Designing a nanobody against a PadR family regulator

How does a protein grip a surface that is partly oily and partly charged? Covering nonpolar groups is generally favorable, but charged groups give up their water reluctantly unless they find a partner. Our target, a PadR family transcriptional regulator from Actinomycetes, poses this problem at a mostly helical site where leucines, prolines and aromatic rings lie among acidic and basic side chains.

Target sequence: MQFLILGLLLHGPLSAYELRKRFTAGISLFYAASLGGIQRALGVLEAQGRVTKEASAGPGRPKHLYAVTESGRAAWHDWMLSPITESDAEQIGLAKVYLLGSMPPEDRAEVVSLLRRRTAADLERLTALRAEIDATPIPERSRDVARFRRATLDYGIRAHELMVRWLDELESA

Starting nanobody sequence: QLQLVESGGGLVQAGGSMRLSCAASRNTDGLSMGWHRQAPGKQRELVAKIYSTHIRYADSVKGRFTISRDNTKNTVYLQMNSLKVEDTAVYYCAAWSFSPPDYYWGQGTQVTVSS

Folding the sequences together gives this model.
């Protein structure tokens, strides 16, 4: 969450409410965020010196605007160019693609290459798991449980195949 | 408005050295600074760039070129050693802006490497 927030702040200061609106507008399709979660992440980022908090003037209650610092921008840039180590590789991968337009053009291919490498490795692992499962005898009383568990694995394989193709299209575009 | 001014280009013999300078009109904190080059009939390509602690070089110049930055003078340097004829190009200073995401470019300086 923290790096996605840093990426959104590259284009100017935002309040926690405005950040939530950005999440709702499209990011929520692959990354769920609550206002409380965003506020907690902003607090951590401020303590790290990666954002600064400013009070806005105007009618009504004062609002805090958050601005990315040089340290926060550098941390976001480093994260974009790092391999995905998290178990949620698809979610992190989509977050990086969402932010890719803020990277210099010559760095974008490296980001996509790192994402493709991770997705392809995960696809190989899931394909091997499918072969292992398909070679395992299933007791009759367990057939329906096994059928639907197998279906979730099939979905995962199809999702990774789709993502590899999609990343290849991004590199060609 | 950011302005970038290159200096230090010219004619040099193969195997020689040259240092390019890029002076920025204001503070470049938070910008990715670098050098690109364009040889006749070729596309403009990255040579070297520096952002925070990260330095990146094109494979064709690794070990021969060094990018550096003077924090107090808003200036970026490119030290070019062991120059080759194929290094002949117009060299452009560049700064990447994140908002809006685009490059600011200098006017370019000619580097010609004679055999």

All structures and outcomes here are computed rather than measured, so real binding may differ. Residues are numbered sequentially along each chain, without an antibody numbering scheme.

The starting nanobody uses all three binding loops. In CDR1, the Gly30 backbone hydrogen bonds to target Glu70. In CDR2, Tyr51 and His54 lie along the same target helix, while Lys49 and Arg56 form salt bridges at the target's acidic Glu106 and Asp107 patch. In CDR3, Trp96 covers target residues Ser102 to Pro105, and Phe98 rests against target Leu10, Arg73 and Trp76. Each trial modifies the running best and is compared with it.

Problem 1: What happens on changing glycine 30 to arginine in CDR1?

Solution: The mutation is predicted to be tolerated, with no real gain, and is not kept. A backbone hydrogen bond to target Glu70 gives way to packing and a salt bridge. Arg30 also lies against the target's positive Arg73, so repulsion may cancel the attraction.

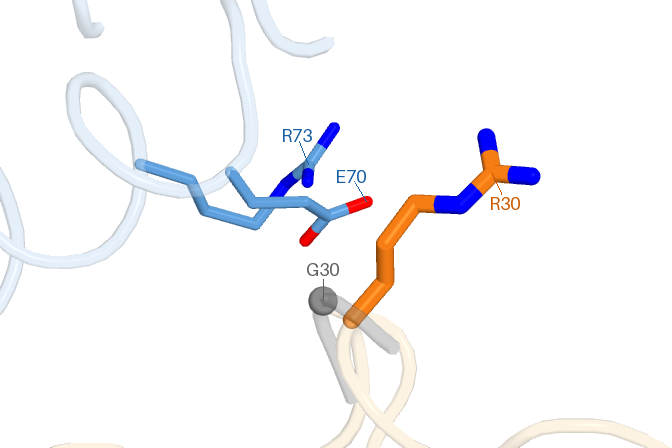
Glycine 30 to arginine beside target Glu70 and Arg73, with the old residue gray, the new one orange and target residues blue. These views use one predicted model apiece and draw its polar contacts as dashes; the text counts only contacts that most of the models share.

Problem 2: How does histidine 54 to tyrosine, in CDR2, fare?

Solution: This is a better predicted binder and becomes the running best. His54 touched and hydrogen bonded to target Asp78, whereas Tyr54 lies against target His77 and Leu81. The larger ring probably suits that less polar patch. Binder Tyr103 also gains packing against target Pro104 and Glu106.

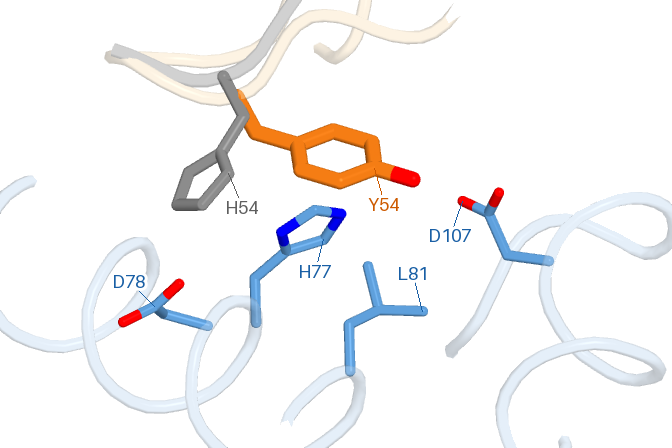
Histidine 54 to tyrosine, with target His77, Asp78 and Leu81.

Problem 3: What about serine 32 to isoleucine in CDR1?

Solution: The mutation is predicted to be advantageous and is carried forward. Ser32 had no consistent partner, but Ile32 reaches target Pro104, whose nonpolar ring is a plausible match for a branched hydrocarbon. Other contacts shift too, with binder Tyr51 gaining a hydrogen bond to the backbone of target Ala74.

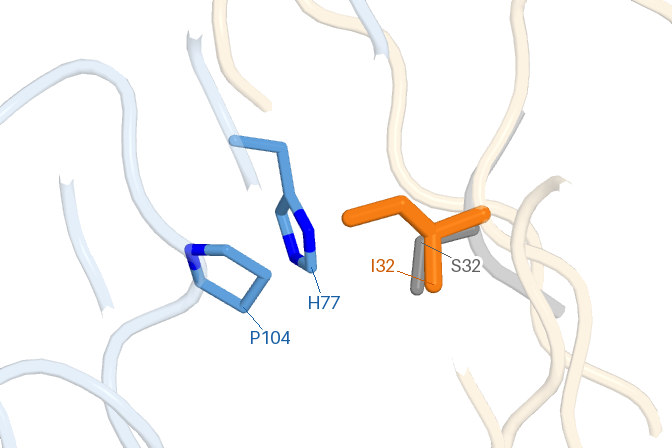
Serine 32 to isoleucine, with target His77 and Pro104.

Problem 4: What comes of combining aspartate 29 to isoleucine and glycine 30 to serine in CDR1 with arginine 56 to lysine in CDR2?

Solution: The result is a better predicted binder, and all three mutations join the running best. Ile29 rests against target Glu70, which Asp29 only grazed, while position 30 stays marginal. Lys56 keeps the salt bridge to target Asp107 and adds one to Glu110. Both the extra pairing and the removal of an acid near Glu70 could help, but this trial cannot separate them.

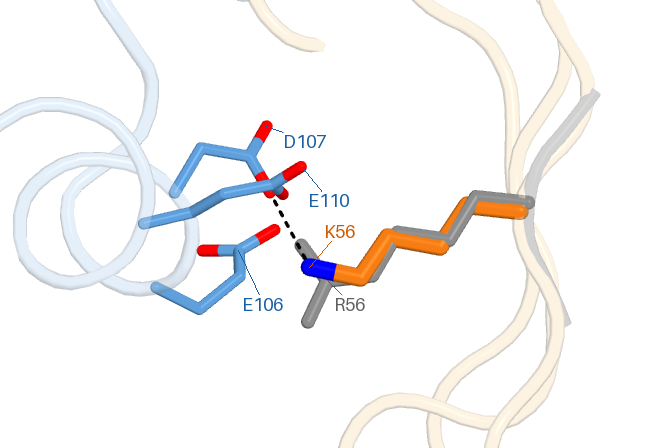
Arginine 56 to lysine, with target Glu106, Asp107 and Glu110.

Problem 5: What follows from isoleucine 32 to threonine, tyrosine 51 to leucine and tyrosine 103 to glycine, one in each loop?

Solution: The set is predicted to be severely damaging and is dropped. Previously, Ile32 met target Pro104, Tyr51 covered target Arg73, Ala74 and His77, and Tyr103 lay along target Pro104 to Glu106. The variant cannot be placed reliably, so its contacts are unknown. Shrinking all three side chains may remove too much packing.

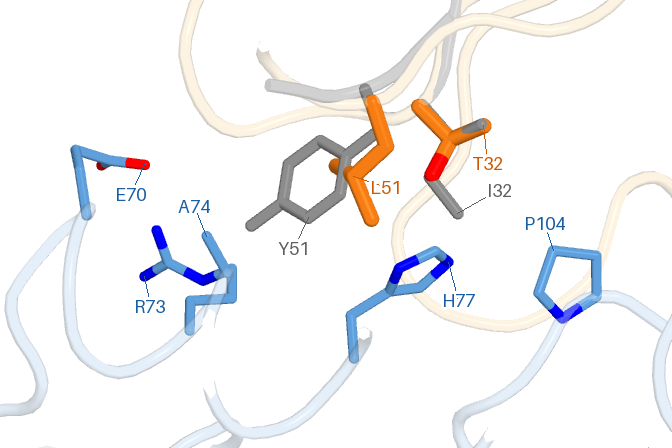
Tyrosine 51 to leucine and isoleucine 32 to threonine, overlaid on the earlier pose near target Arg73, Ala74, His77 and Pro104.

Problem 6: How about tyrosine 54 to threonine in CDR2, with tryptophan 96 to methionine and tyrosine 103 to glutamate in CDR3?

Solution: This is a much poorer predicted binder, and it is discarded. No trustworthy arrangement of the complex emerges. The lost rings covered target His77, Leu81 and Ser102 to Glu106, and Trp96 hydrogen bonded to the target's Ser102 backbone. The new glutamate might also repel target Glu106, though no single mutation can be blamed.

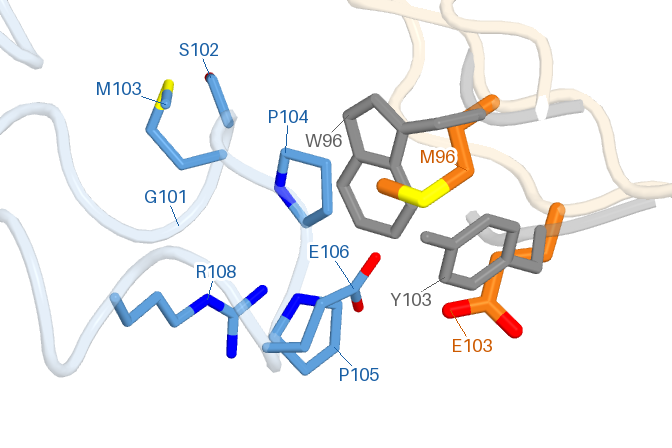
Tryptophan 96 to methionine and tyrosine 103 to glutamate, overlaid on the earlier pose along target Ser102 to Glu106.

Problem 7: What does aspartate 102 to glutamine do in CDR3?

Solution: It is predicted to be neutral, and the running best stands. Neither side chain makes lasting contact with the target, which probably explains why losing the charge matters little.

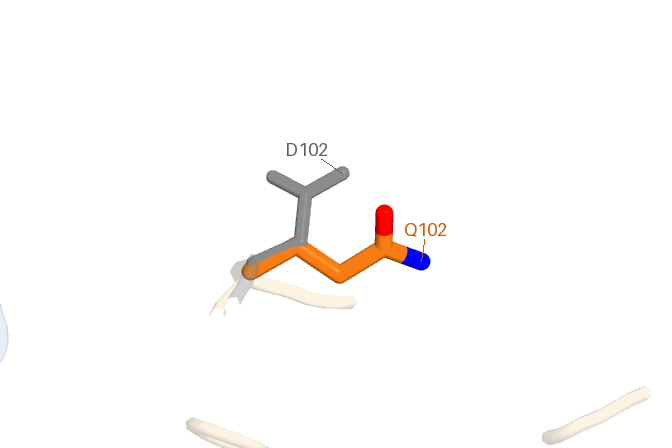
Aspartate 102 to glutamine, with no target residue near enough to show.

Problem 8: What is the effect of serine 99 to glycine, also in CDR3?

Solution: The variant is a comparable predicted binder and is not adopted. Both residues merely brush target Leu10 and His11, suggesting that the serine side chain contributes little.

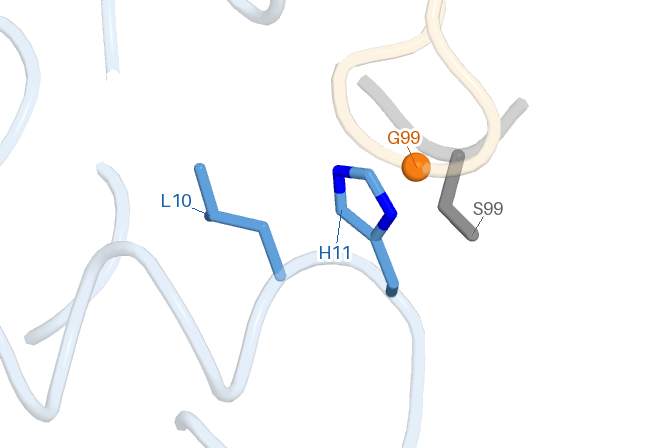
Serine 99 to glycine, with target Leu10 and His11.

Problem 9: How does CDR2 respond to tyrosine 54 to phenylalanine?

Solution: The mutation is predicted to be tolerated without benefit, so tyrosine stays. Either ring lies against target His77 and Leu81. Phenylalanine lacks only the hydroxyl, so the ring appears to be the useful part.

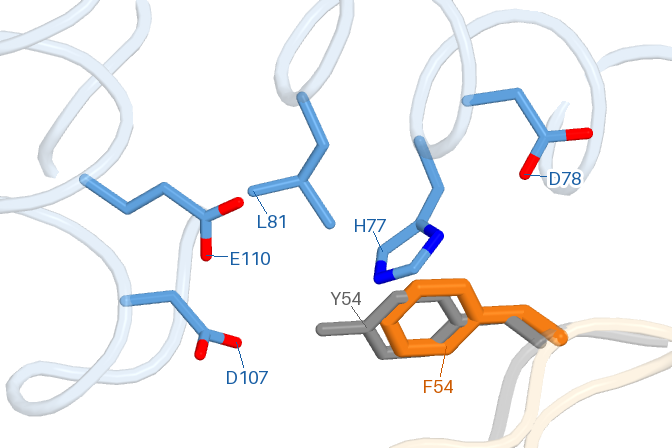
Tyrosine 54 to phenylalanine, with target His77, Asp78 and Leu81.

Problem 10: What happens with tyrosine 51 to asparagine in CDR2, plus serine 99 to glutamate and proline 101 to glutamine in CDR3?

Solution: Together they are predicted to be strongly damaging, and none is kept. Tyr51 covered target Arg73, Ala74 and His77, but Asn51 only skims the latter two. Glu99 now leans on target His11, while Gln101 retains proline's contact there and adds hydrogen bonds to it and to the target's Ser102 backbone. These new contacts may fail to repay the lost aromatic packing, although the mutations are not separated here.

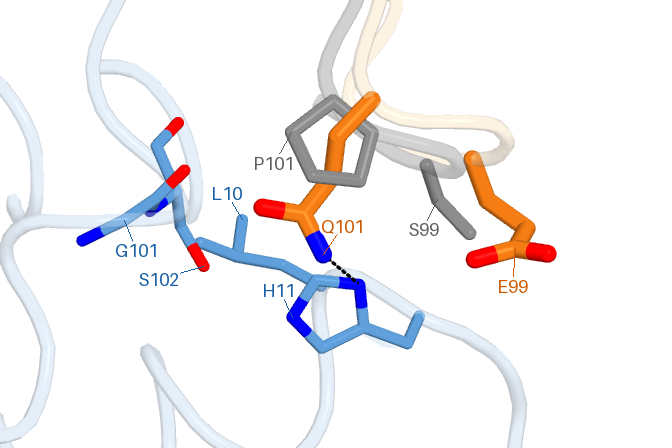
Proline 101 to glutamine and serine 99 to glutamate, with target Leu10, His11, Gly101 and Ser102.

Problem 11: And serine 52 to asparagine in CDR2, with serine 99 to glycine and proline 101 to alanine in CDR3?

Solution: Predicted binding is about the same, leaving the running best unchanged. Position 52 still hardly reaches target Ala74. Ala101 loses proline's close fit against target His11, while the Gly99 backbone gains a hydrogen bond to that residue, possibly an even trade.

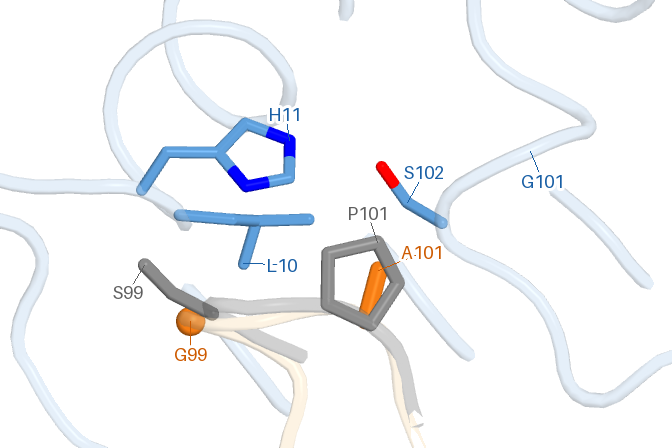
Proline 101 to alanine and serine 99 to glycine, with target Leu10, His11, Gly101 and Ser102.

Problem 12: What results from isoleucine 32 to threonine in CDR1, with tryptophan 96 to leucine and proline 101 to tyrosine in CDR3?

Solution: The variant is a far poorer predicted binder and is set aside. It has no dependable placement from which to read contacts. In the running best, Ile32 and Trp96 both meet target Pro104, and Pro101 meets target His11. Reduced cover around Pro104 is one possible cause, and difficulty fitting the bulky tyrosine is another.

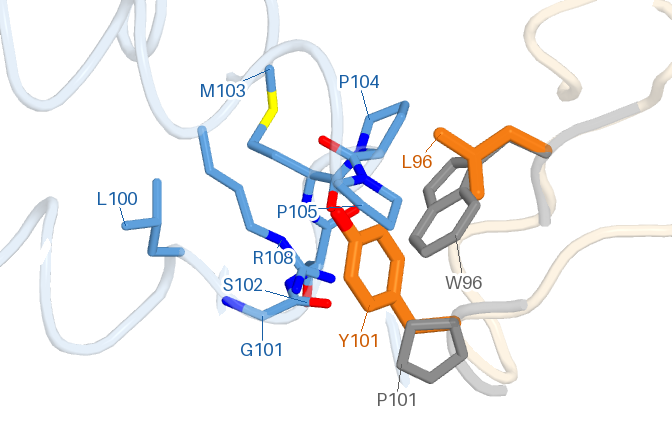
Tryptophan 96 to leucine and proline 101 to tyrosine, overlaid on the earlier pose along target Leu100 to Pro105.

Problem 13: Where does tyrosine 54 to glycine, in CDR2, lead?

Solution: It gives a poorer predicted binder, so tyrosine remains. Contact from this position to target His77 and Leu81 disappears. Binder Thr53 settles against target Ala74 and Asp78, apparently without making up the loss. Together with the phenylalanine trial, this argues for a sizeable ring at position 54.

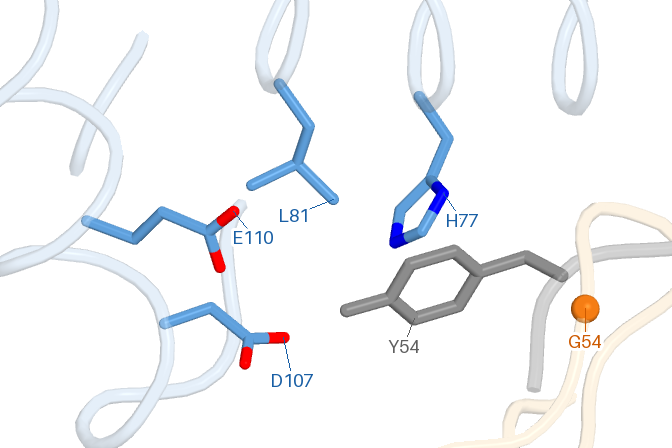
Tyrosine 54 to glycine, with target His77 and Leu81.

Problem 14: How do isoleucine 29 to leucine and serine 30 to threonine in CDR1 combine with phenylalanine 98 to proline in CDR3?

Solution: The combination is predicted to be highly damaging and is dropped. Phe98 touched target Leu10, Arg73, Trp76 and His77. Pro98 keeps only Leu10, though its backbone hydrogen bonds to target His11. Leu29 loosens contact with target Glu70, and Thr30 gains packing on target Arg73. Losing the broad ring is a plausible cause, and proline may also distort the loop, but the CDR1 mutations could contribute.

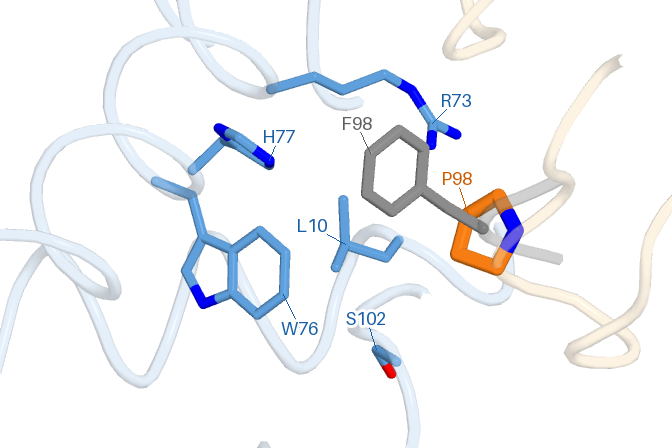
Phenylalanine 98 to proline, with target Leu10, Arg73, Trp76 and His77.

Problem 15: What does serine 52 to asparagine do by itself in CDR2?

Solution: It is predicted to be tolerated but brings no improvement and is not kept. Asn52 sits more closely against target Ala74 than serine did, a contact perhaps too small to matter.

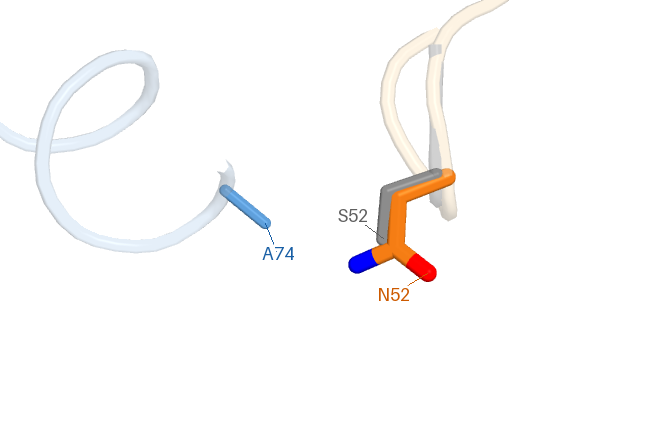
Serine 52 to asparagine, with target Ala74.

Problem 16: What about lysine 49 to tyrosine in CDR2?

Solution: This is a similar predicted binder, and lysine stays. Salt bridges to target Glu106 and Asp107 are exchanged for packing and hydrogen bonds with target His77 and Asp107. Binder His36 and Leu46 also come against Glu106, so the new contacts may roughly replace the old.

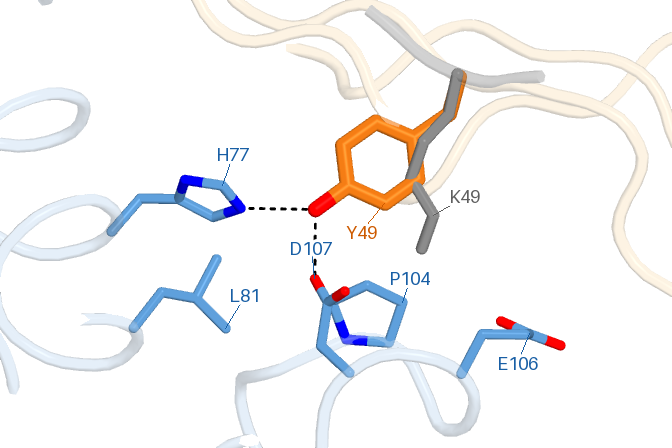
Lysine 49 to tyrosine, with target His77, Glu106 and Asp107.

Problem 17: What comes of leucine 31 to aspartate and isoleucine 32 to aspartate in CDR1, with aspartate 102 to glutamine in CDR3?

Solution: The set is predicted to be damaging and is not adopted. Binder positions 31 and 102 lack stable target contacts before and after. Asp32 still touches target Pro104 but brings a negative charge near target Asp107. The glutamine mutation was neutral alone, so suspicion falls on the new aspartates, through repulsion or a change in loop shape.

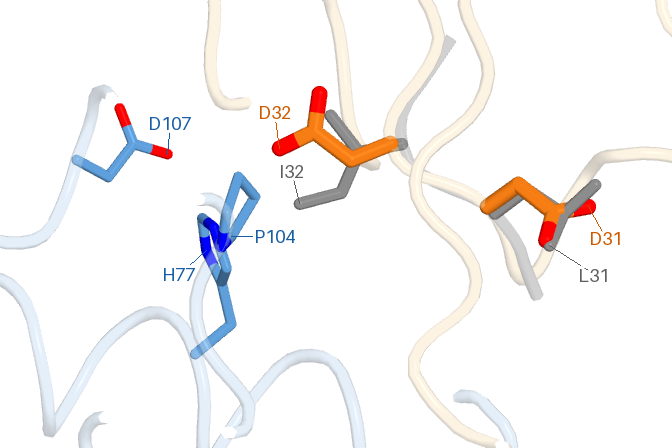
Isoleucine 32 to aspartate and leucine 31 to aspartate, with target His77, Pro104 and Asp107.

The overall best is the design from trial 4, a far better predicted binder than the start, with a confidently modelled interface. It carries aspartate 29 to isoleucine, glycine 30 to serine, serine 32 to isoleucine, histidine 54 to tyrosine and arginine 56 to lysine.

Final nanobody sequence: QLQLVESGGGLVQAGGSMRLSCAASRNTISLIMGWHRQAPGKQRELVAKIYSTYIKYADSVKGRFTISRDNTKNTVYLQMNSLKVEDTAVYYCAAWSFSPPDYYWGQGTQVTVSS

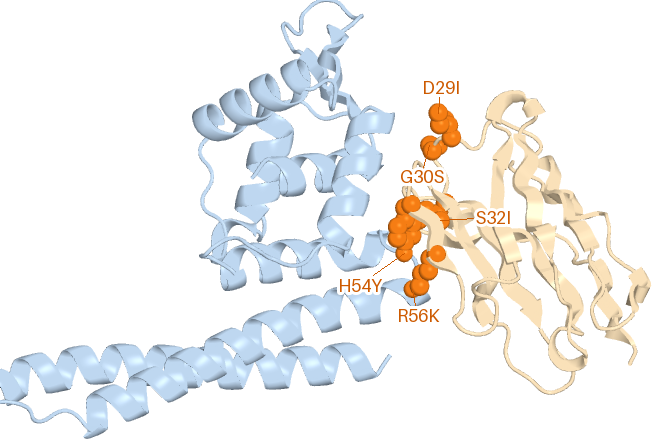
The final complex, with the target pale blue, the binder pale orange and side chains that differ from the start as orange spheres.

What does this target want from a binder? The predictions favor broad aromatic packing supported by complementary charge. The clearest preferences are tyrosine or phenylalanine at binder position 54, against target His77 and Leu81, and a nonpolar side chain such as isoleucine at 32, against target Pro104. Binder Tyr51 and Phe98 cover the target helix around Arg73 and His77, while binder Trp96 and Tyr103 cover target Ser102 to Glu106. Keeping those four rings is favored, although each was replaced only alongside other mutations.

At the target's acidic Glu106, Asp107 and Glu110, the predictions favor lysine at binder position 56 and accept lysine or tyrosine at 49. Support for binder Lys56, and for Ile29 against target Glu70, comes from a combined trial. Binder positions 30, 52, 99 and 102 show some freedom. The predictions argue against putting acids at 31 and 32 together, shrinking several packing side chains at once, or giving up an interface ring in exchange for polar contacts elsewhere.